# Substitutions in a nanobody modelled against a Sorangium ester cyclase

The target was an ester cyclase from Sorangium, possibly one domain of a larger protein: MVNVVAVDPIAPASAAASAAEAEREVVLTFYRAFSERRPELIDEAVTQDWEDIPLPPGHGRGPESVKPILRAFFEAFPDVHIAVLDILQEPGRVAVRSLLTGTHRGTFMGVAPTGKEISVACHDFHALQNGRIARTWHLEDWFTALAQIGAWPPAR

The starting binder was a 125-residue nanobody: QVQLVESGGGLVQAGGSLRLACIASGRTFSDLFMAWFRQAPGKEREFVAAISSKKGSTYYGESVKGRFTISRDNAKNTVYLQMNRLKPEDTAVYFCAATYVSGRDPSRAKLYPFWGQGTQVTVSS

Here is the predicted structure of the unmutated complex.
């Protein structure tokens, strides 16, 4: 006996639009964790085995590995904000161009607070699984941040 | 990148009404927090109203609360500002602004990377 399940027709345009909207919402929650300074929002955005690439030395996968990094970053920049500038996507893949801003009010990369502002370009590529971010390839222009706070080039 | 275009400004007598509209480009409108700010000559930019993404919680500046209503139509990529009982003090250039991420206080202009060019509203005595 063959149980043939009818193959559903190609999803309607409105269903595809709703899926894309849901993926954007998950990815935007990731950036809200920074701008609201709520590390717990990462749990809503990423998978338990989320891979952040590059992975900081000494850190593992998943949302718990990044939260101490976020908390330290919020001490250095208590007014941090990430402005999302572009979103490009296809099913399961979301790329984001953003601008990170903040005022240098705590130790950052060994540099004592300067009171100066940073404005840092960020590029992220996310791969989603089961409605959450499973992998993130990321680059941030921290070199510009160090120059903006007067820490680059190093004093001789 | 999101582009915003305002319309509906003009000259109106005190006590009158105007409806501003702001149309956003692209397919991500439902994810945007939308806001109106205004700037009178010689004054700093002032928060007027905001509406959150999706169905939209609303926020109002104290000077306009009860007189102005912000709303959104996601099918038309449009946010509206209904301005009633207009006063000469409402005279300003009105700017539409948008952000994907508003933070905790949507009244802060620096949260909004996308801005329209503005539309003039003039309220005569």
């Amino acid at each position: 006996m063959v149980n043939v399940v009818a193959v559903d027709p190609i999803a309607p345009a409105s269903a595809a639009a709703s899926a894309a909207e849901a993926e954007r919402e998950v990815v935007l929650t990731f950036y809200r964790a920074f701008s609201e300074r709520r590390p717990e929002l990462i749990d809503e955005a990423v998978t338990q085995d989320w891979e952040d690439i590059p992975l900081p030395p000494g850190h593992g996968r998943g949302p718990e590995s990044v939260k101490p990094i976020l908390r330290a970053f919020f001490e250095a920049f208590p007014d941090v904000h990430i402005a999302v500038l572009d979103i490009l996507q296809e099913p399961g893949r979301v790329a984001v161009r953003s601008l990170l801003t903040g005022t240098h009010r705590g130790t950052f990369m060994g540099v004592a607070p300067t009171g100066k502002e940073i404005s840092v370009a960020c590029h992220d590529f996310h791969a989603l699984q089961n409605g959450r971010i499973a992998r993130t390839w990321h680059l941030e222009d921290w070199f510009t941040a160090l120059a903006q706070i007067g820490a680059w080039p190093p004093a001789r | 990148q999101v582009q915003l275009v305002e319309s509906g400004g003009g000259l109106v007598q005190a006590g009158g009404s105007l409806r501003l509209a702001c149309i956003a480009s692209g397919r991500t409108f439902s994810d945007l927090f939308m806001a109106w700010f205004r700037q009178a000559p010689g004054k700093e930019r002032e928060f007027v109203a905001a509406i959150s993404s999706k169905k939209g919680s609303t926020y109002y500046g104290e000077s306009v609360k009860g007189r102005f209503t912000i709303s959104r139509d996601n099918a038309k990529n449009t946010v509206y500002l209904q301005m009633n009982r207009l006063k000469p003090e409402d005279t300003a250039v009105y700017f539409c602004a948008a952000t994907y991420v508003s933070g905790r206080d949507p009244s802060r202009a620096k949260l909004y990377p996308f801005w329209g060019q503005g539309t003039q509203v003039t309220v005569s005595s």

The site spanned a target helix bearing Glu21, Arg24, Glu25, Leu28 and Arg32, and a neighbouring strand region running from His81 to Ile87. The binder's CDR1 and CDR2 loops met the charged start of the helix, while CDR3 reached across helix and strand.

All structures and binding effects described here came from computation, not experiment. Residues are numbered sequentially along each chain, without an antibody numbering scheme. Every substitution was in the binder, and each variant was compared with its parent, the best design up to that point.

## 1. Positions 27, 103, 104 and 111

The first variant changed arginine 27 to lysine, glycine 103 to arginine, arginine 104 to glycine and leucine 111 to methionine. Arg27 had grazed target Arg24, and Gly103 target Ser35 and Glu36. Arg104 had hydrogen-bonded to the backbone of target Glu36, while Leu111 lay against target His81 and bonded to it through its own backbone.

Incorporating these substitutions was predicted to reduce affinity sharply. No reliable binding arrangement emerged, so the loss could not be traced to one change.

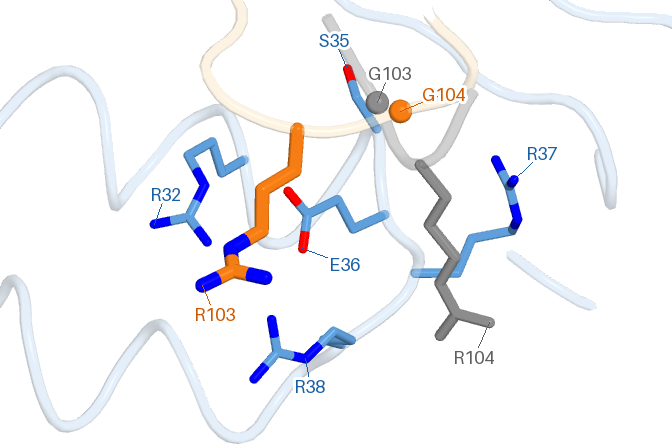
Glycine 103 to arginine and arginine 104 to glycine, overlaid on the parent's pose near target Arg32, Ser35 and Glu36, with old side chains gray, new ones orange and target residues blue. Dashes in these pictures mark polar contacts in a single prediction; the text follows the consensus of the predictions, so the two can differ.

## 2. Positions 111 and 114

Leucine 111, beside target His81, was changed to glutamate, and phenylalanine 114, resting on target Leu85, to methionine.

With these introduced, predicted affinity fell steeply. The binder could not be placed with confidence. Either the new negative charge or the loss of a flat hydrophobic ring may have been responsible.

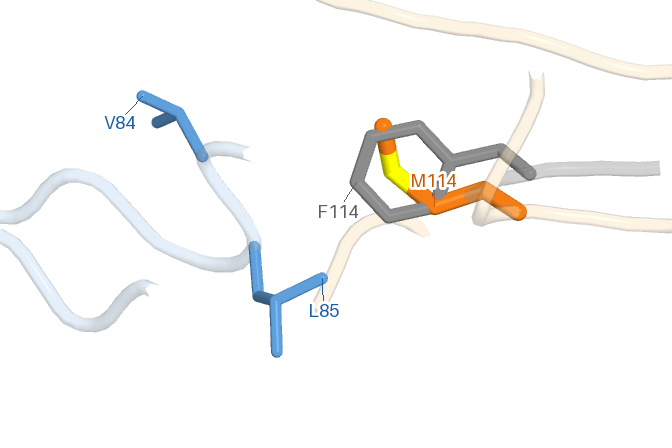
Phenylalanine 114 to methionine, with target Val84 and Leu85.

## 3. Positions 100 and 110

This variant changed tyrosine 100 to leucine and lysine 110 to serine. Tyr100 had nestled among target Leu28, Val84 and Ile87, whereas Lys110 only brushed target His81.

Introducing the pair was expected to lower binding greatly, and no dependable pose was found. Leucine may have been too short to bridge helix and strand, although its effect was not isolated.

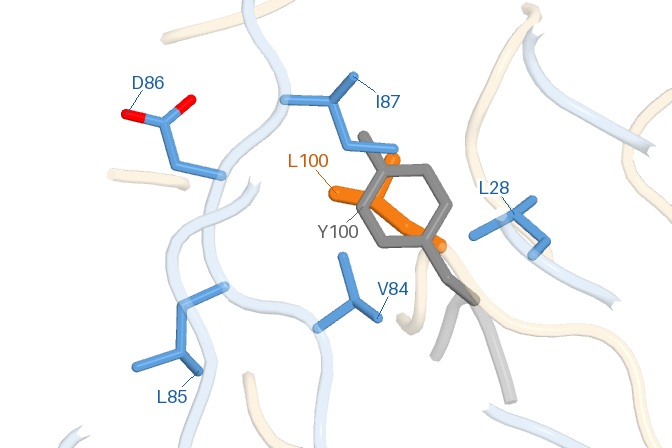
Tyrosine 100 to leucine, with target Leu28, Val84 and Ile87.

## 4. Positions 31, 100, 101 and 111

Aspartate 31 was changed to leucine, tyrosine 100 to arginine, valine 101 to threonine and leucine 111 to phenylalanine. Asp31 had formed a salt bridge with target Arg24 and touched target Leu28. Tyr100 had covered the hydrophobic patch, Val101 had met target Arg32 and His81, and Leu111 had shared that histidine.

The variant far underperformed the parent in predicted binding, and its placement was uncertain. Putting a charge on the hydrophobic patch was one plausible cause among several.

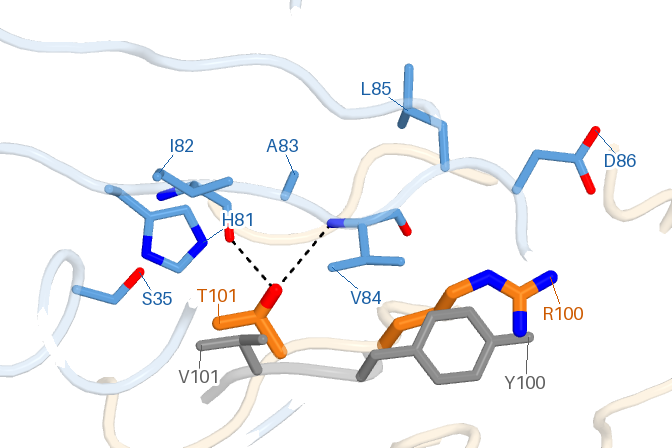
Valine 101 to threonine and tyrosine 100 to arginine, with target His81, Val84 and Leu85.

## 5. Positions 28 and 31

Threonine 28 was changed to proline and aspartate 31 to valine. Both original residues had contacted target Arg24.

These substitutions were predicted to reduce affinity substantially. Pro28 still touched Arg24, but Val31 made no lasting contact. Binder Lys54 gained a salt bridge to target Glu25, while binder Val101 left target His81. Valine's inability to hydrogen-bond through its side chain may have mattered, as may proline's constraint on the loop.

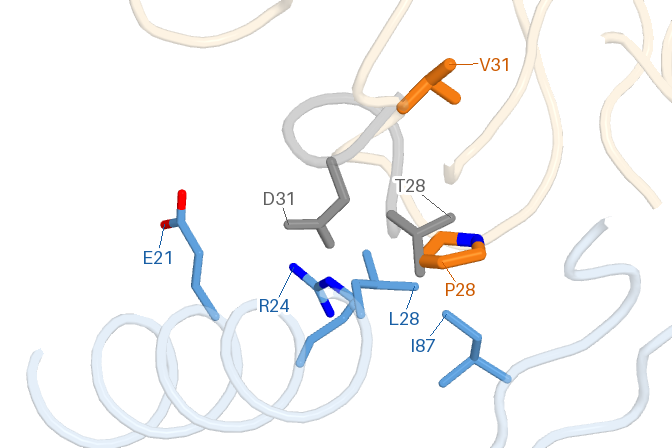
Aspartate 31 to valine and threonine 28 to proline, with target Glu21, Arg24 and Leu28.

## 6. Position 31

Aspartate 31 was changed to serine. Although paired with target Arg24, the aspartate had also sat near the like charge of target Glu21.

With serine introduced, modelled affinity rose, and this variant became the parent. Ser31 hydrogen-bonded to target Arg24 and Glu25. Binder Lys54 now touched Glu25 but lost its salt bridge to Glu21, and binder Leu111 lost its backbone bond to target His81. A small, neutral hydroxyl probably suited this mixed-charge surface because it can both donate and accept hydrogen bonds without repelling the glutamates.

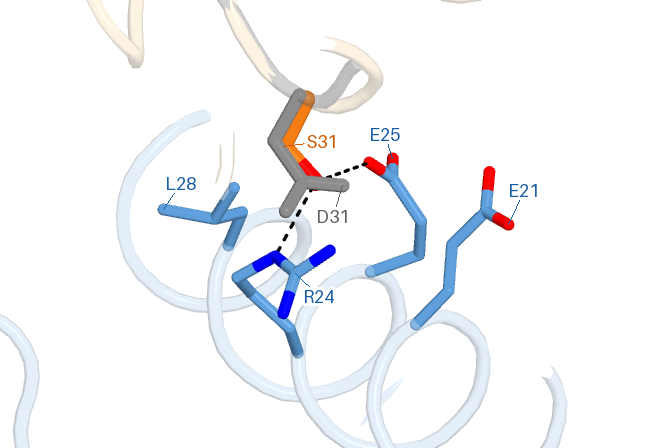
Aspartate 31 to serine, with target Glu21, Arg24, Glu25 and Leu28.

## 7. Positions 31, 100, 103 and 111

This variant changed serine 31 to arginine, tyrosine 100 to alanine, glycine 103 to alanine and leucine 111 to methionine. Ser31 had bonded to target Arg24 and Glu25, Tyr100 had covered the hydrophobic patch, and Leu111 had touched target His81. Gly103 had no regular partner.

Together they were expected to lower binding severely, and no convincing complex formed. Crowding beside target Arg24 and exposure of the patch were both possible causes.

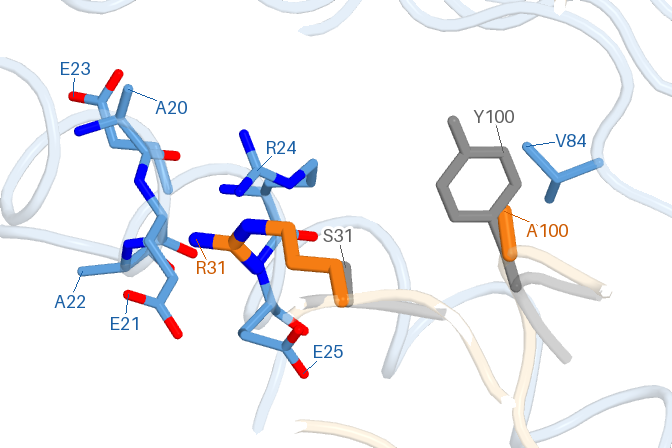
Serine 31 to arginine and tyrosine 100 to alanine, overlaid on the parent's pose near target Glu21, Arg24, Glu25 and Val84.

## 8. Positions 30, 33, 101 and 111

Serine 30 was changed to arginine, phenylalanine 33 to alanine, valine 101 to asparagine and leucine 111 to arginine. Ser30 had hydrogen-bonded to target Glu21, and Phe33 had no persistent target contact. Val101 had touched target Arg32 and His81, and Leu111 the latter.

The variant outperformed the parent in predicted binding, and all four substitutions were carried forward. In a shifted pose, binder Arg30 and Lys54 formed salt bridges with target Glu21 and Glu25, respectively. The backbone of Asn101 bonded to His81, Arg111 lay against that histidine, and Ala33 stayed clear of the target. Better charge pairing along the helix was a likely contributor, but no single substitution could be credited.

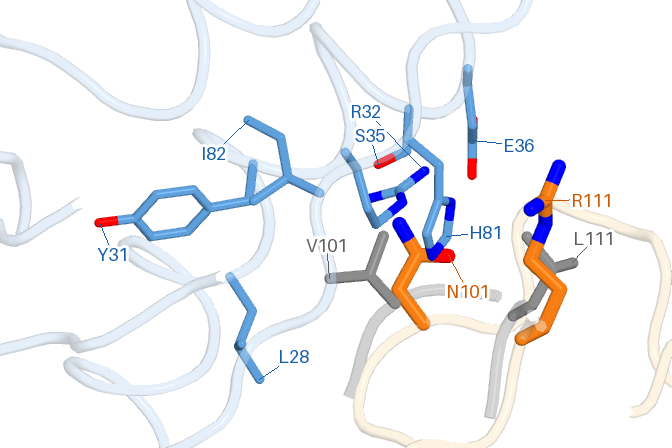
Valine 101 to asparagine and leucine 111 to arginine, with target Leu28, Arg32 and His81.

## 9. Position 31

Serine 31, the partner of target Arg24 and Glu25, was changed to tyrosine.

Incorporating tyrosine was predicted to reduce affinity drastically, and no trustworthy pose remained. Since both residues carry a hydroxyl, the ring was probably too bulky for this position.

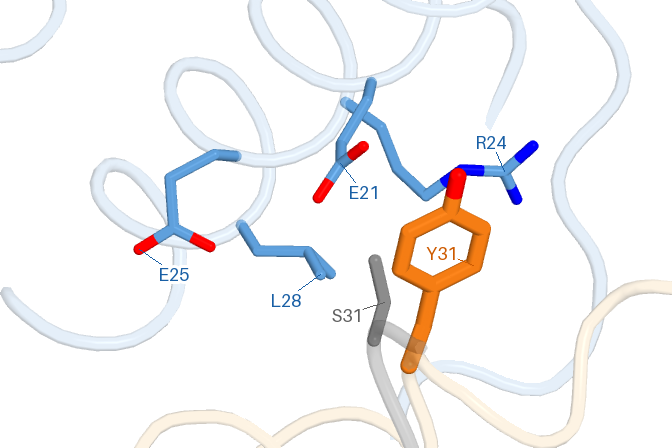
Serine 31 to tyrosine, with target Glu21, Arg24, Glu25 and Leu28.

## 10. Positions 54, 100, 111 and 114

Lysine 54 was changed to methionine, tyrosine 100 to arginine, arginine 111 to aspartate and phenylalanine 114 to leucine. The original residues had engaged target Glu25, the hydrophobic patch, His81 and Leu85, respectively.

With these introduced, computed affinity fell sharply, and the binder's position was unresolved. Removing a salt bridge and two aromatic rings while reversing a charge left the individual costs unknown.

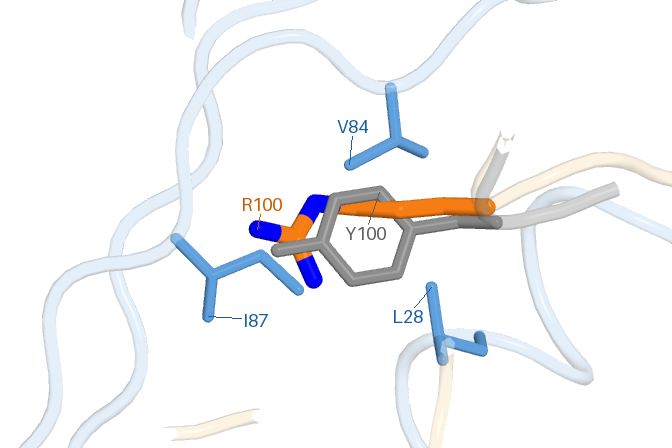
Tyrosine 100 to arginine, overlaid on the parent's pose beside target Leu28, Val84 and Ile87.

## 11. Positions 102 and 106

Serine 102, which grazed target His81, was changed to proline, and proline 106, which had no stable target contact, to isoleucine.

The pair was expected to leave binding about the same, and the parent was retained. Neither new residue engaged the target. Binder Asn101 gained packing against His81 while binder Lys54 lost its salt bridge to target Glu25, changes that may have offset each other.

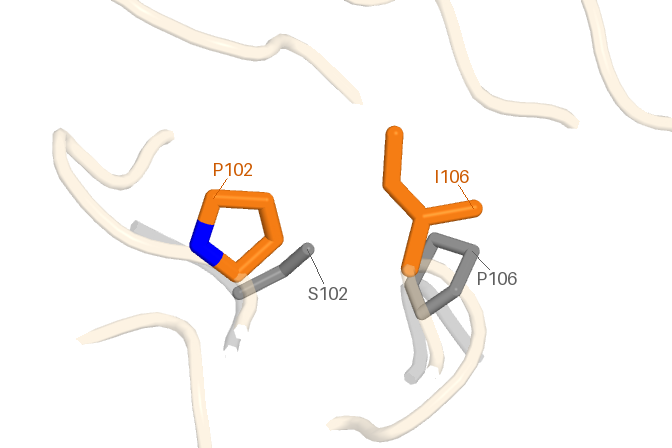
Serine 102 to proline and proline 106 to isoleucine, with no target residue near enough to draw.

## 12. Position 106

Proline 106, away from the interface in CDR3, was changed to isoleucine on its own.

The variant performed like the parent in the prediction and was not adopted. Ile106 also remained out of contact, which probably explained the tolerance.

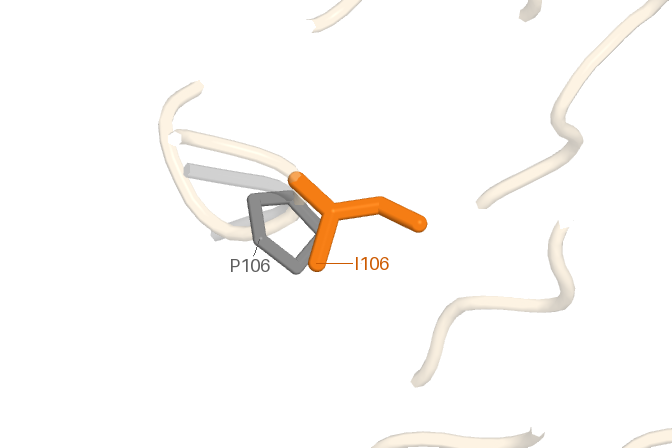
Proline 106 to isoleucine, with no target residue within drawing range.

## 13. Position 31

Serine 31, still bonded to target Arg24 and Glu25, was changed back to aspartate.

This reversion was predicted to reduce affinity. Asp31 regained its salt bridge to Arg24 and its contact with target Leu28, but did not bond to Glu25, and binder Lys54 packed less against that glutamate. The salt bridge apparently did not compensate for bringing a negative charge to an already acidic stretch of helix.

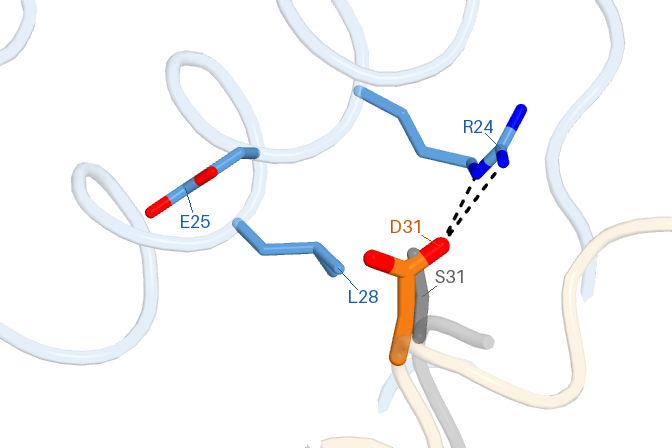
Serine 31 to aspartate, with target Arg24, Glu25 and Leu28.

## 14. Positions 99 and 106

Threonine 99 was changed to methionine and proline 106 to isoleucine. Neither original residue had consistently touched the target.

With both introduced, predicted affinity rose, and this variant became the parent. The new residues also stayed off the target, but binder Asn101 now hydrogen-bonded to the backbone of target Leu28 and pressed against Leu28 and Arg32. Because Ile106 alone had been neutral, Met99 was implicated, by itself or in combination, perhaps through reshaping CDR3.

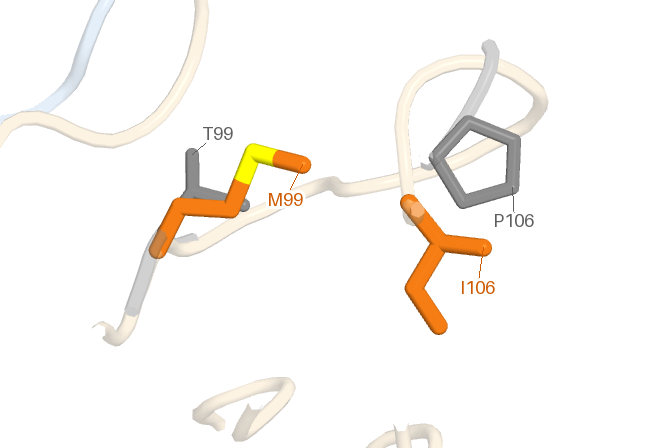
Threonine 99 to methionine and proline 106 to isoleucine, with no target residue close enough to show.

## 15. Positions 31 and 100

Serine 31 was changed to leucine and tyrosine 100 to isoleucine. Ser31 had bonded to target Arg24 and Glu25, and Tyr100 had spanned target Leu28, Val84 and Ile87.

Introducing these was expected to lower binding greatly. The pose moved: Leu31 touched Arg24 without hydrogen bonds, and Ile100 reached only target Val84 and Leu85. Binder Thr28 left Arg24, and binder Arg30 left target Glu21. The two substitutions together seemed to loosen the hold on the helix.

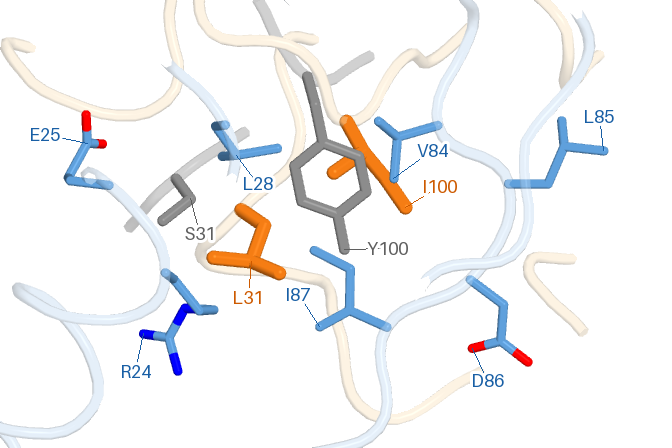
Tyrosine 100 to isoleucine and serine 31 to leucine, with target Arg24, Glu25, Val84 and Leu85.

## The resulting design and the target's preferences

Variant 14 was the best design, with a confidently modelled interface and far better predicted binding than the starting nanobody. It carried Arg30, Ser31, Ala33, Met99, Asn101, Ile106 and Arg111.

Its sequence was: QVQLVESGGGLVQAGGSLRLACIASGRTFRSLAMAWFRQAPGKEREFVAAISSKKGSTYYGESVKGRFTISRDNAKNTVYLQMNRLKPEDTAVYFCAAMYNSGRDISRAKRYPFWGQGTQVTVSS

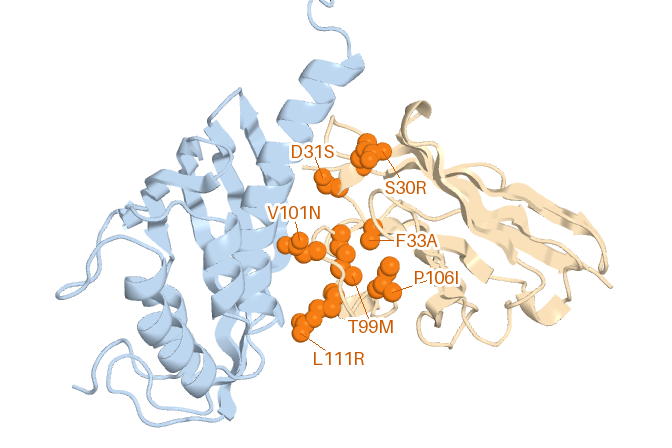
The final complex, with the target pale blue, the binder pale orange and side chains differing from the start as orange spheres.

On the charged helix, the predictions favored a small, neutral hydrogen-bonding residue at binder position 31, with serine engaging target Arg24 and Glu25. Around it, binder Thr28 touched Arg24, and positive side chains at 30 and 54 paired with target Glu21 and Glu25.

Across the hydrophobic surface, they favored keeping binder Tyr100 on target Leu28, Val84 and Ile87, and binder Pro113 and Phe114 on target Leu85. Binder Asn101 against target Leu28 and Arg32, apparently helped by Met99, and binder Arg111 on target His81 extended the interface. Framework Gln1 added hydrogen bonds to target Asp86 and Arg97.

The predictions argued most directly against aspartate or a bulky ring at binder position 31. Every variant with a hydrophobic residue there, a replacement for Tyr100 or Phe114, or an acidic residue at 111 was also predicted to bind far more weakly, although those substitutions were never examined alone.